# Minibinder design against an RND efflux pump membrane fusion protein

The target was an RND efflux pump membrane fusion protein barrel-sandwich domain-containing protein from the FCB group.

Target sequence: MSLLPKTTGALIRQVTPYTVHGQPYLQIHYSLVGAENEMREARLGTEAAYANIKDGDQVALYTLMNTVTKIEKVG

Starting binder sequence: HSFLEILVDVFADAPRLSFDELRARVLRQYREHPDEIPEEEVRNFSIRFLVQADILTEEDYERLERMESAEEIIERYLRILEENYNQ

Predicted starting complex, target first:
Amino acid sequence: MSLLPKTTGALIRQVTPYTVHGQPYLQIHYSLVGAENEMREARLGTEAAYANIKDGDQVALYTLMNTVTKIEKVG
Amino acid sequence: HSFLEILVDVFADAPRLSFDELRARVLRQYREHPDEIPEEEVRNFSIRFLVQADILTEEDYERLERMESAEEIIERYLRILEENYNQ
């Protein structure tokens, strides 16, 4: 169900910073573990990720209502 | 972040509840929260979430910025979500 809170494993593929209304965000491209041909995108306030998030990182994505709300590094 | 915790707790039941019921539960938990959740926390979270979901119009941004009641903000935020979820 797209409304449910979820945690999902993913591989970060690209991180691009930008701003909206004077606040910092990251555009994050990722793929789910085991589905590398399914590129996905999330937008995330910088406070909801960890410092120096970069391509190649393995992460846990937390979603609410099909929107990523937090990313944590695995391990 | 107390407002996010309310949303996560309420929406864990989403498969069994209508959006009207989810909204009522969010408002009830906000009102009954043992610590007062600051209006500014509710506003900032709502705006961040709607930007992250790519569903915040400039009109709604300006409206949310001007609102003076946390419950008013919650009502508008959840309405925006419902309208975009049900499409």

All structures and binding outcomes described here were computed, and none was measured in an assay.

Variant 1. With binder valine 8 changed to asparagine and glutamine 52 to glycine, predicted affinity improved greatly. Position 8, in helix 1, touched target Pro5 before and after. In helix 3, Gln52 had lain against target Arg43 and Leu44 and hydrogen-bonded to the backbone of Gly45 and Val68, whereas glycine only grazed Arg43. Removing the side chain may have let the binder settle better, since its Leu4 now reached target Thr69 and its Phe11 reached target Pro5. Neither change was tested alone, and both were carried into the current lead.

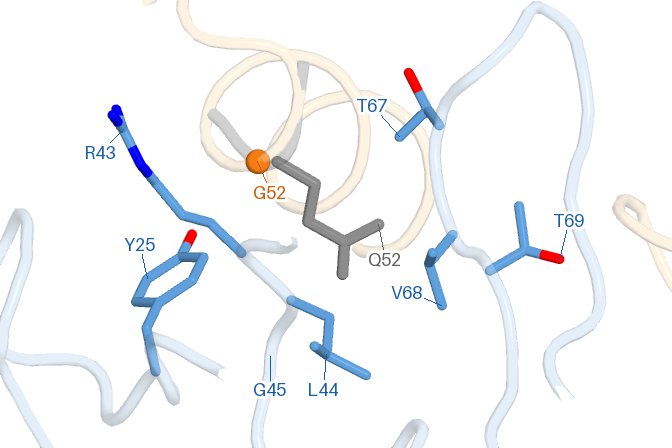
Glutamine 52 to glycine near target Arg43, Leu44, Gly45 and Val68, with the old side chain gray, the new one orange and target residues blue. Throughout, dashed lines are the polar contacts of just the one model drawn; the text goes by what most predictions agree on, which may be fewer bonds.

Variant 2. Following the change of glutamate 58 to threonine, the modelled complex was about equally stable. Glu58, in binder helix 4, had hydrogen-bonded to target His21, while the shorter threonine made no lasting contact with the target. That bond therefore appeared dispensable. The current lead was retained.

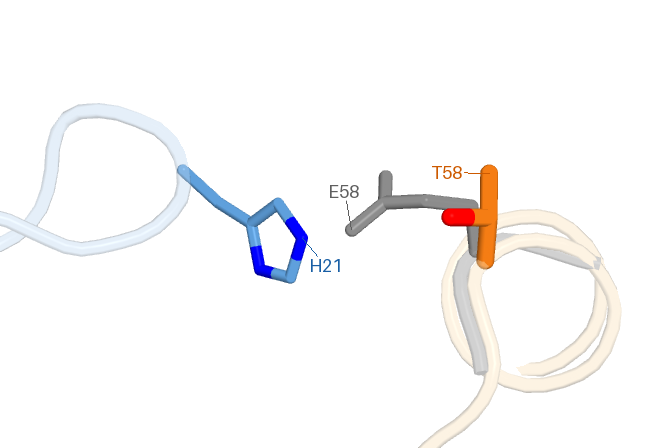
Glutamate 58 to threonine beside target His21.

Variant 3. With leucine 7 changed to phenylalanine and asparagine 8 to alanine, predicted affinity fell far below that of the current lead. In helix 1, the ring at position 7 kept leucine's contact with target Leu64 and added Met65, while Ala8 only brushed target Pro5 and Leu64. Binder Arg48 also lost its hydrogen bond to the backbone of target Pro24. Crowding by the ring or a looser fit at position 8 could have been responsible, and both changes were dropped.

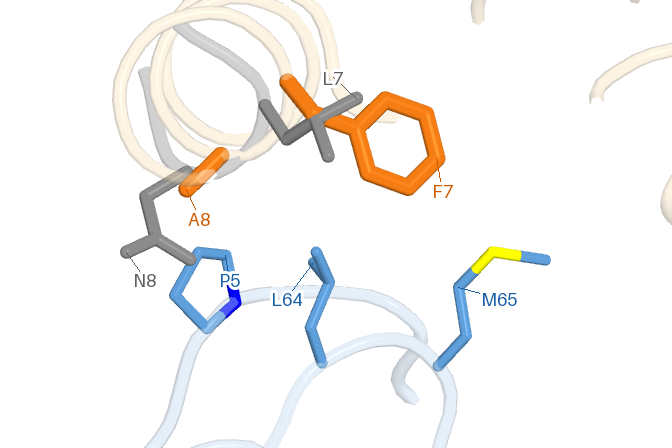
Leucine 7 to phenylalanine and asparagine 8 to alanine, with target Pro5, Leu64 and Met65.

Variant 4. Glutamate 5 to aspartate with tyrosine 85 to phenylalanine gave essentially no change in predicted binding. Position 5, in helix 1, had no stable target contact in either form. In helix 5, either ring at position 85 rested against target Met1 and Leu3, suggesting that the tyrosine hydroxyl added little there. Neither change was kept.

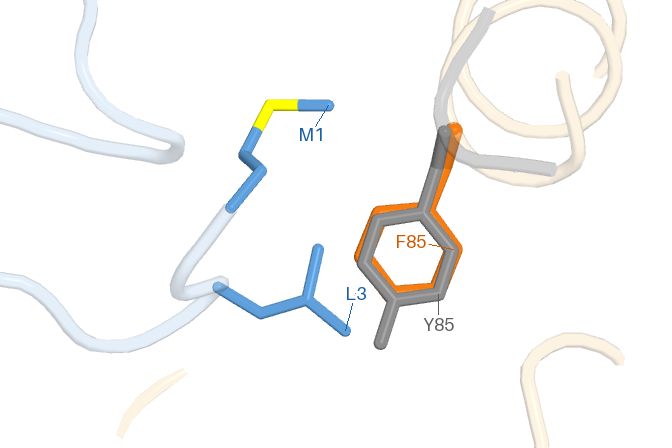
Tyrosine 85 to phenylalanine beside target Met1 and Leu3.

Variant 5. Changing arginine 48 to leucine and tyrosine 85 to phenylalanine sharply reduced predicted affinity. Arg48, in binder helix 3, had formed a salt bridge with target Glu47 and a hydrogen bond to the Pro24 backbone. Leucine lay against target Tyr25 and Gly45 but could supply neither polar interaction. Binder Phe85 kept its contacts, added target Met65 and had been tolerated in variant 4, so losing arginine was the likelier cause. The pair was discarded.

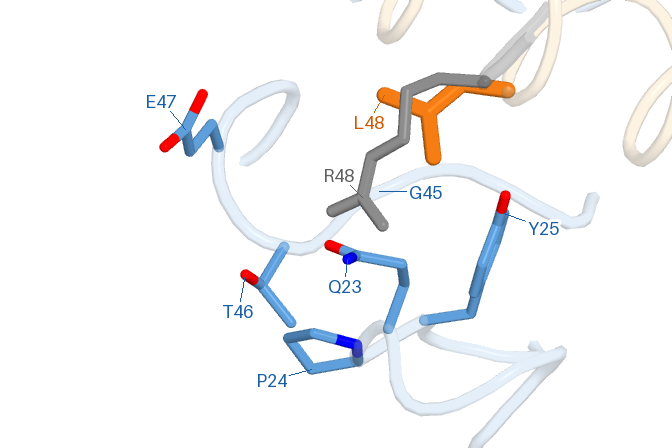
Arginine 48 to leucine among target Pro24, Tyr25, Gly45 and Glu47.

Variant 6. For the tyrosine 61 to serine variant, computed affinity declined steeply. The tyrosine ring in helix 4 had leaned on target His21, whereas serine made no sustained contact, and binder Val51 also came away from target Val20. Serine was probably too small to cover this target loop. Tyr61 stayed in the current lead.

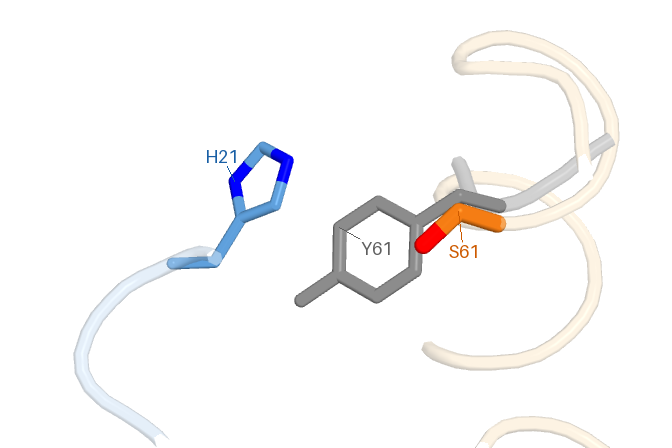
Tyrosine 61 to serine beside target His21.

Variant 7. After tyrosine 61 was changed to histidine, the complex was predicted to be about as stable as before. Histidine kept a ring against target His21 and hydrogen-bonded to it, and binder Glu65 gained a hydrogen bond to the same residue. Binder Val51 again lost target Val20, which suggested that the missing ring better explained the serine result. The change was not adopted.

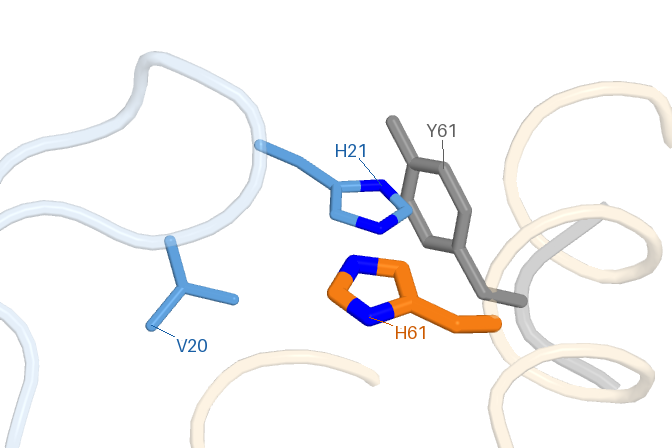
Tyrosine 61 to histidine with target Val20 and His21.

Variant 8. For the leucine 4 to methionine variant, expected affinity stayed level with the current lead. The longer side chain in helix 1 still met target Thr69 and extended to Lys70, while binder Arg48 lost its hydrogen bond to the target Pro24 backbone. These differences may have been minor or may have cancelled out. Leucine was retained.

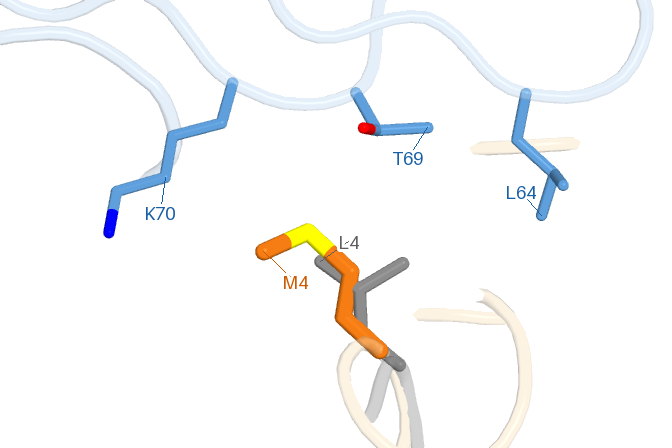
Leucine 4 to methionine near target Leu64, Thr69 and Lys70.

Variant 9. Tyrosine 77 to phenylalanine gave a better predicted binder. Tyr77, in helix 5, had only skimmed target Met65, and phenylalanine had no persistent target contact. The bond from binder Arg48 to target Pro24 disappeared again, so the contacts did not explain the gain. Removing the hydroxyl may have suited the binder's own packing. This variant became the current lead.

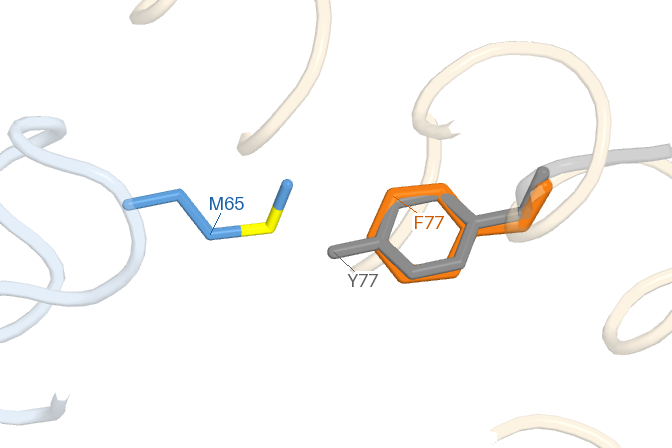
Tyrosine 77 to phenylalanine near target Met65.

Variant 10. The phenylalanine 49 to leucine substitution greatly reduced modelled affinity. The ring in helix 3 had spanned target Leu64, Thr67 and Thr69, whereas leucine met Leu64, Met65 and Thr67, and the binder shifted on the target. Despite new contacts elsewhere, binder Arg48 lost target Tyr25 and its salt bridge with Glu47, and binder Ala14 left target Leu3. The broad ring seemed to hold the binder in register, and it was retained.

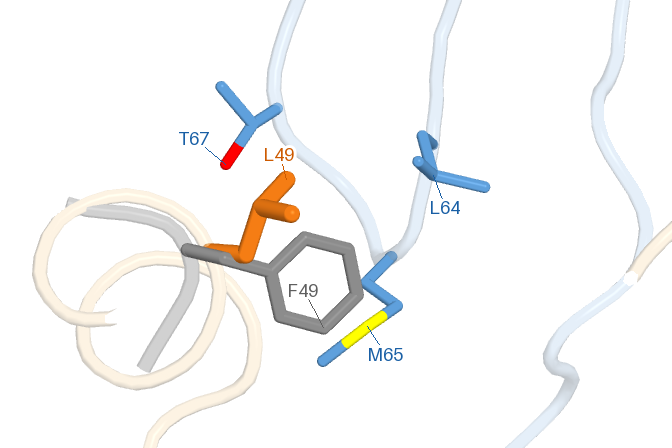
Phenylalanine 49 to leucine with target Leu64, Met65 and Thr67, the old binder superimposed on the new pose.

Variant 11. With proline 15 changed to glutamate and phenylalanine 19 to tryptophan, predicted affinity improved. Position 15, in helix 1, touched target Leu4 in both forms. In helix 2, Phe19 had scarcely reached target Met65, whereas the larger tryptophan sat against target Leu3. Binder Phe49 gained target Met65, and binder Phe11 lost target Pro5. Added hydrophobic contact or release of proline's backbone constraint could have helped, and both changes entered the current lead.

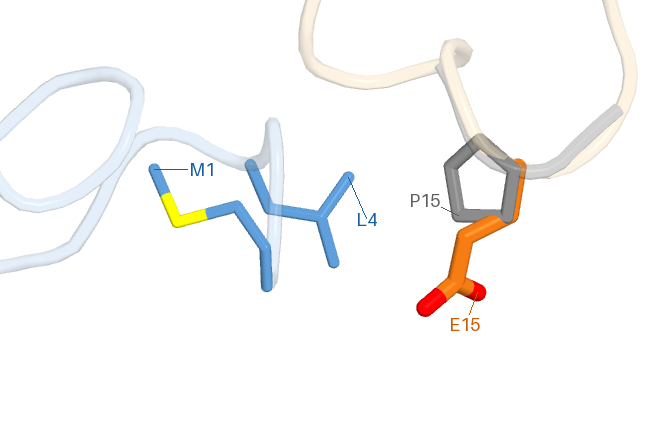
Proline 15 to glutamate beside target Met1 and Leu4.

Variant 12. Following the change of alanine 12 to isoleucine, the computed complex was about equally stable. Alanine in helix 1 had made only glancing contact with target Leu4 and Pro5, while isoleucine settled against Pro5. The extra nonpolar contact apparently added little, and the change was not kept.

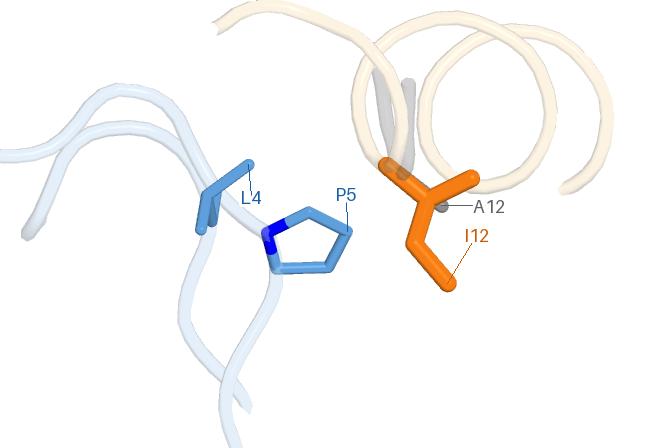
Alanine 12 to isoleucine beside target Leu4 and Pro5.

Variant 13. For the glutamate 15 to alanine variant, predicted affinity remained level with the current lead. Alanine gave up most of the contact with target Leu4, so neither that contact nor the charge seemed important. The gain in variant 11 thus more likely came from adding tryptophan or removing proline than from glutamate itself. Glu15 stayed in place.

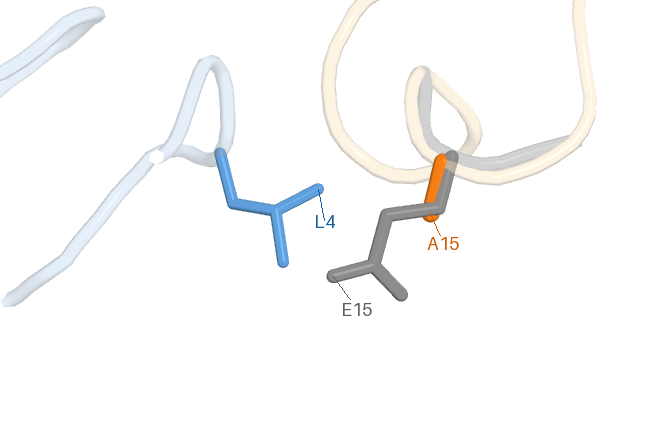
Glutamate 15 to alanine beside target Leu4.

Variant 14. Leucine 4 to tyrosine with tyrosine 85 to phenylalanine gave a worse predicted binder. Binder Tyr4 touched target Thr69 and Lys70, as methionine had without penalty, while binder Phe85 kept target Met1 and Met65 but lost Leu3. A rigid ring may have fitted position 4 less well than a flexible chain, or the lost contact may have mattered. Neither change was carried forward.

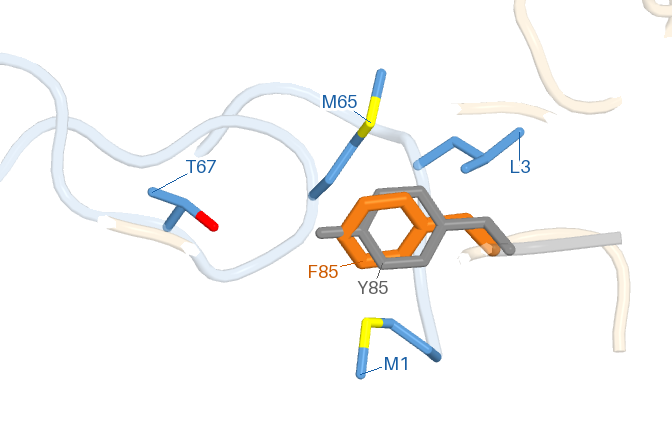
Tyrosine 85 to phenylalanine among target Met1, Leu3, Met65 and Thr67.

Variant 15. Changing alanine 53 to leucine and leucine 81 to isoleucine reduced expected affinity. Position 53, in helix 3, still met target Thr67, and position 81, in helix 5, still met target Met65, but binder Tyr85 lost its contact with that methionine. Extra bulk at 53 or altered branching at 81 may have disturbed a close fit. The current lead was unchanged.

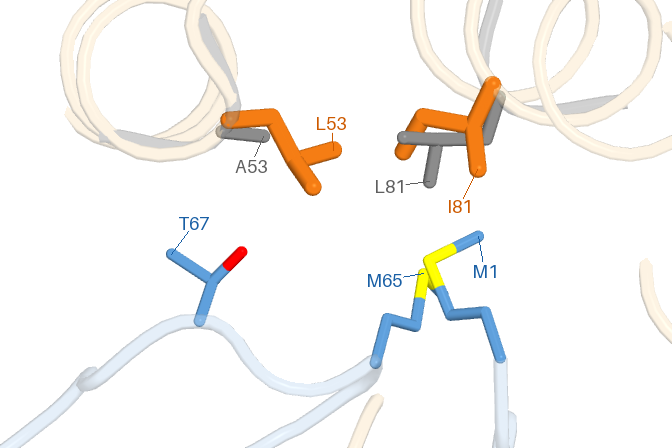
Alanine 53 to leucine and leucine 81 to isoleucine, with target Met1, Met65 and Thr67.

Variant 16. With leucine 7 changed to phenylalanine and tyrosine 61 to phenylalanine, modelled affinity declined sharply. Binder Phe7 again reached target Met65 as well as Leu64, and binder Phe61 preserved the ring contact with target His21. The similar result in variant 3 pointed to excess bulk at position 7, although that change was never tested alone and losing the hydroxyl at 61 could have contributed. Both changes were dropped.

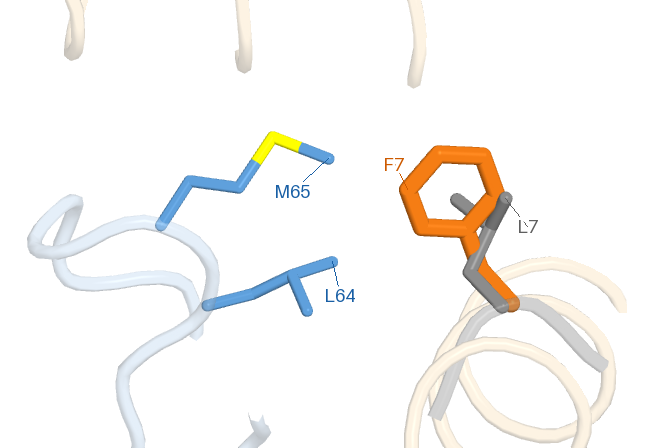
Leucine 7 to phenylalanine beside target Leu64 and Met65.

Variant 17. After phenylalanine 11 was changed to methionine, the predicted complex was less stable. Methionine in helix 1 kept target Leu64 and Met65 and added Pro5, and binder Trp19 also reached target Met65. The contacts alone did not account for the loss, but a flat, rigid ring may have filled this hydrophobic patch better than a flexible chain. Phe11 was retained.

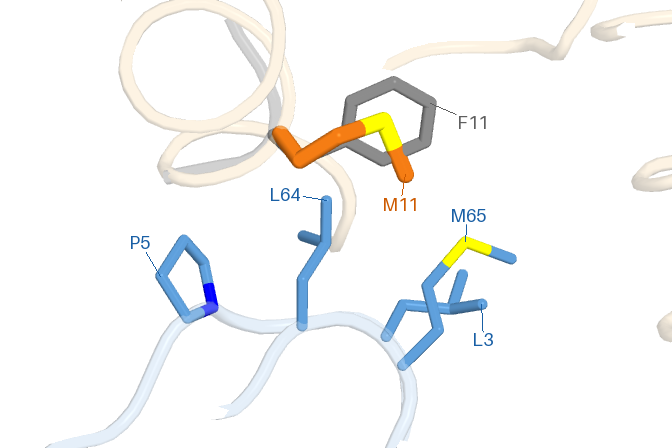
Phenylalanine 11 to methionine among target Leu3, Pro5, Leu64 and Met65.

Variant 18. With phenylalanine 49 changed to arginine and tyrosine 85 to phenylalanine, computed affinity fell far below that of the current lead. Arginine hydrogen-bonded to the backbone of target Val68 and kept Thr69, but gave up Leu64, Met65 and Thr67. Binder Phe85, Asn8 and Ala53 lost target Met65, Pro5 and Thr67, respectively. New hydrogen bonds from binder Arg48 to target Pro24 and Tyr25 did not compensate. Given variant 10, replacing the ring with a charged group on a largely nonpolar surface was the likelier cause. Neither change was kept.

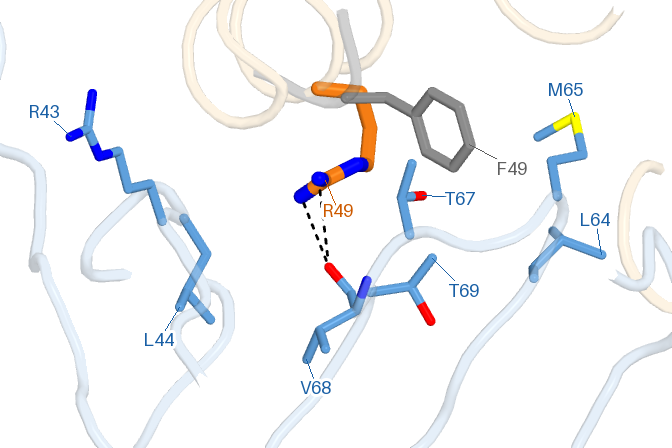
Phenylalanine 49 to arginine among target Leu64, Met65, Thr67, Val68 and Thr69.

The best design overall was variant 11, which was predicted to bind far better than the starting binder and had a confidently modelled interface. It carried valine 8 to asparagine, proline 15 to glutamate, phenylalanine 19 to tryptophan, glutamine 52 to glycine and tyrosine 77 to phenylalanine.

Final binder sequence: HSFLEILNDVFADAERLSWDELRARVLRQYREHPDEIPEEEVRNFSIRFLVGADILTEEDYERLERMESAEEIIERFLRILEENYNQ

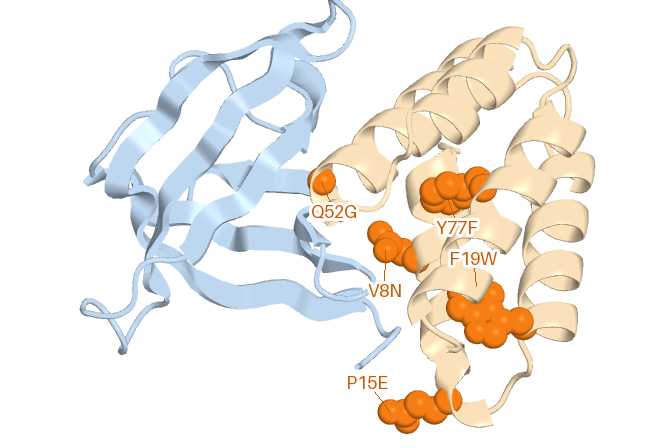
The final complex, with the target pale blue, the binder pale orange and side chains that differ from the start as orange spheres.

The predictions favored a closely fitted hydrophobic surface around target Leu64, Met65, Thr67 and Thr69. On the binder, this meant phenylalanine at 49 and 11 and, judging from paired changes, leucine at 7 and 81, a small residue at 53 and leucine or methionine at 4. Beside this patch, they favored arginine at binder position 48, opposite target Glu47, and a ring such as tyrosine or histidine at binder position 61, against target His21.

Predicted gains came from binder Asn8 together with Gly52, from Phe77 just off the interface, and from Trp19 against target Leu3 together with replacement of binder Pro15. Binder positions 5, 12 and 58 tolerated the changes tried, and extra contacts or hydrogen bonds were no guarantee of improvement. The predictions argued against giving up the rings at binder positions 11, 49 and 61 and, less directly, against losing the charge at 48, placing rings at 4 or 7, or enlarging 53.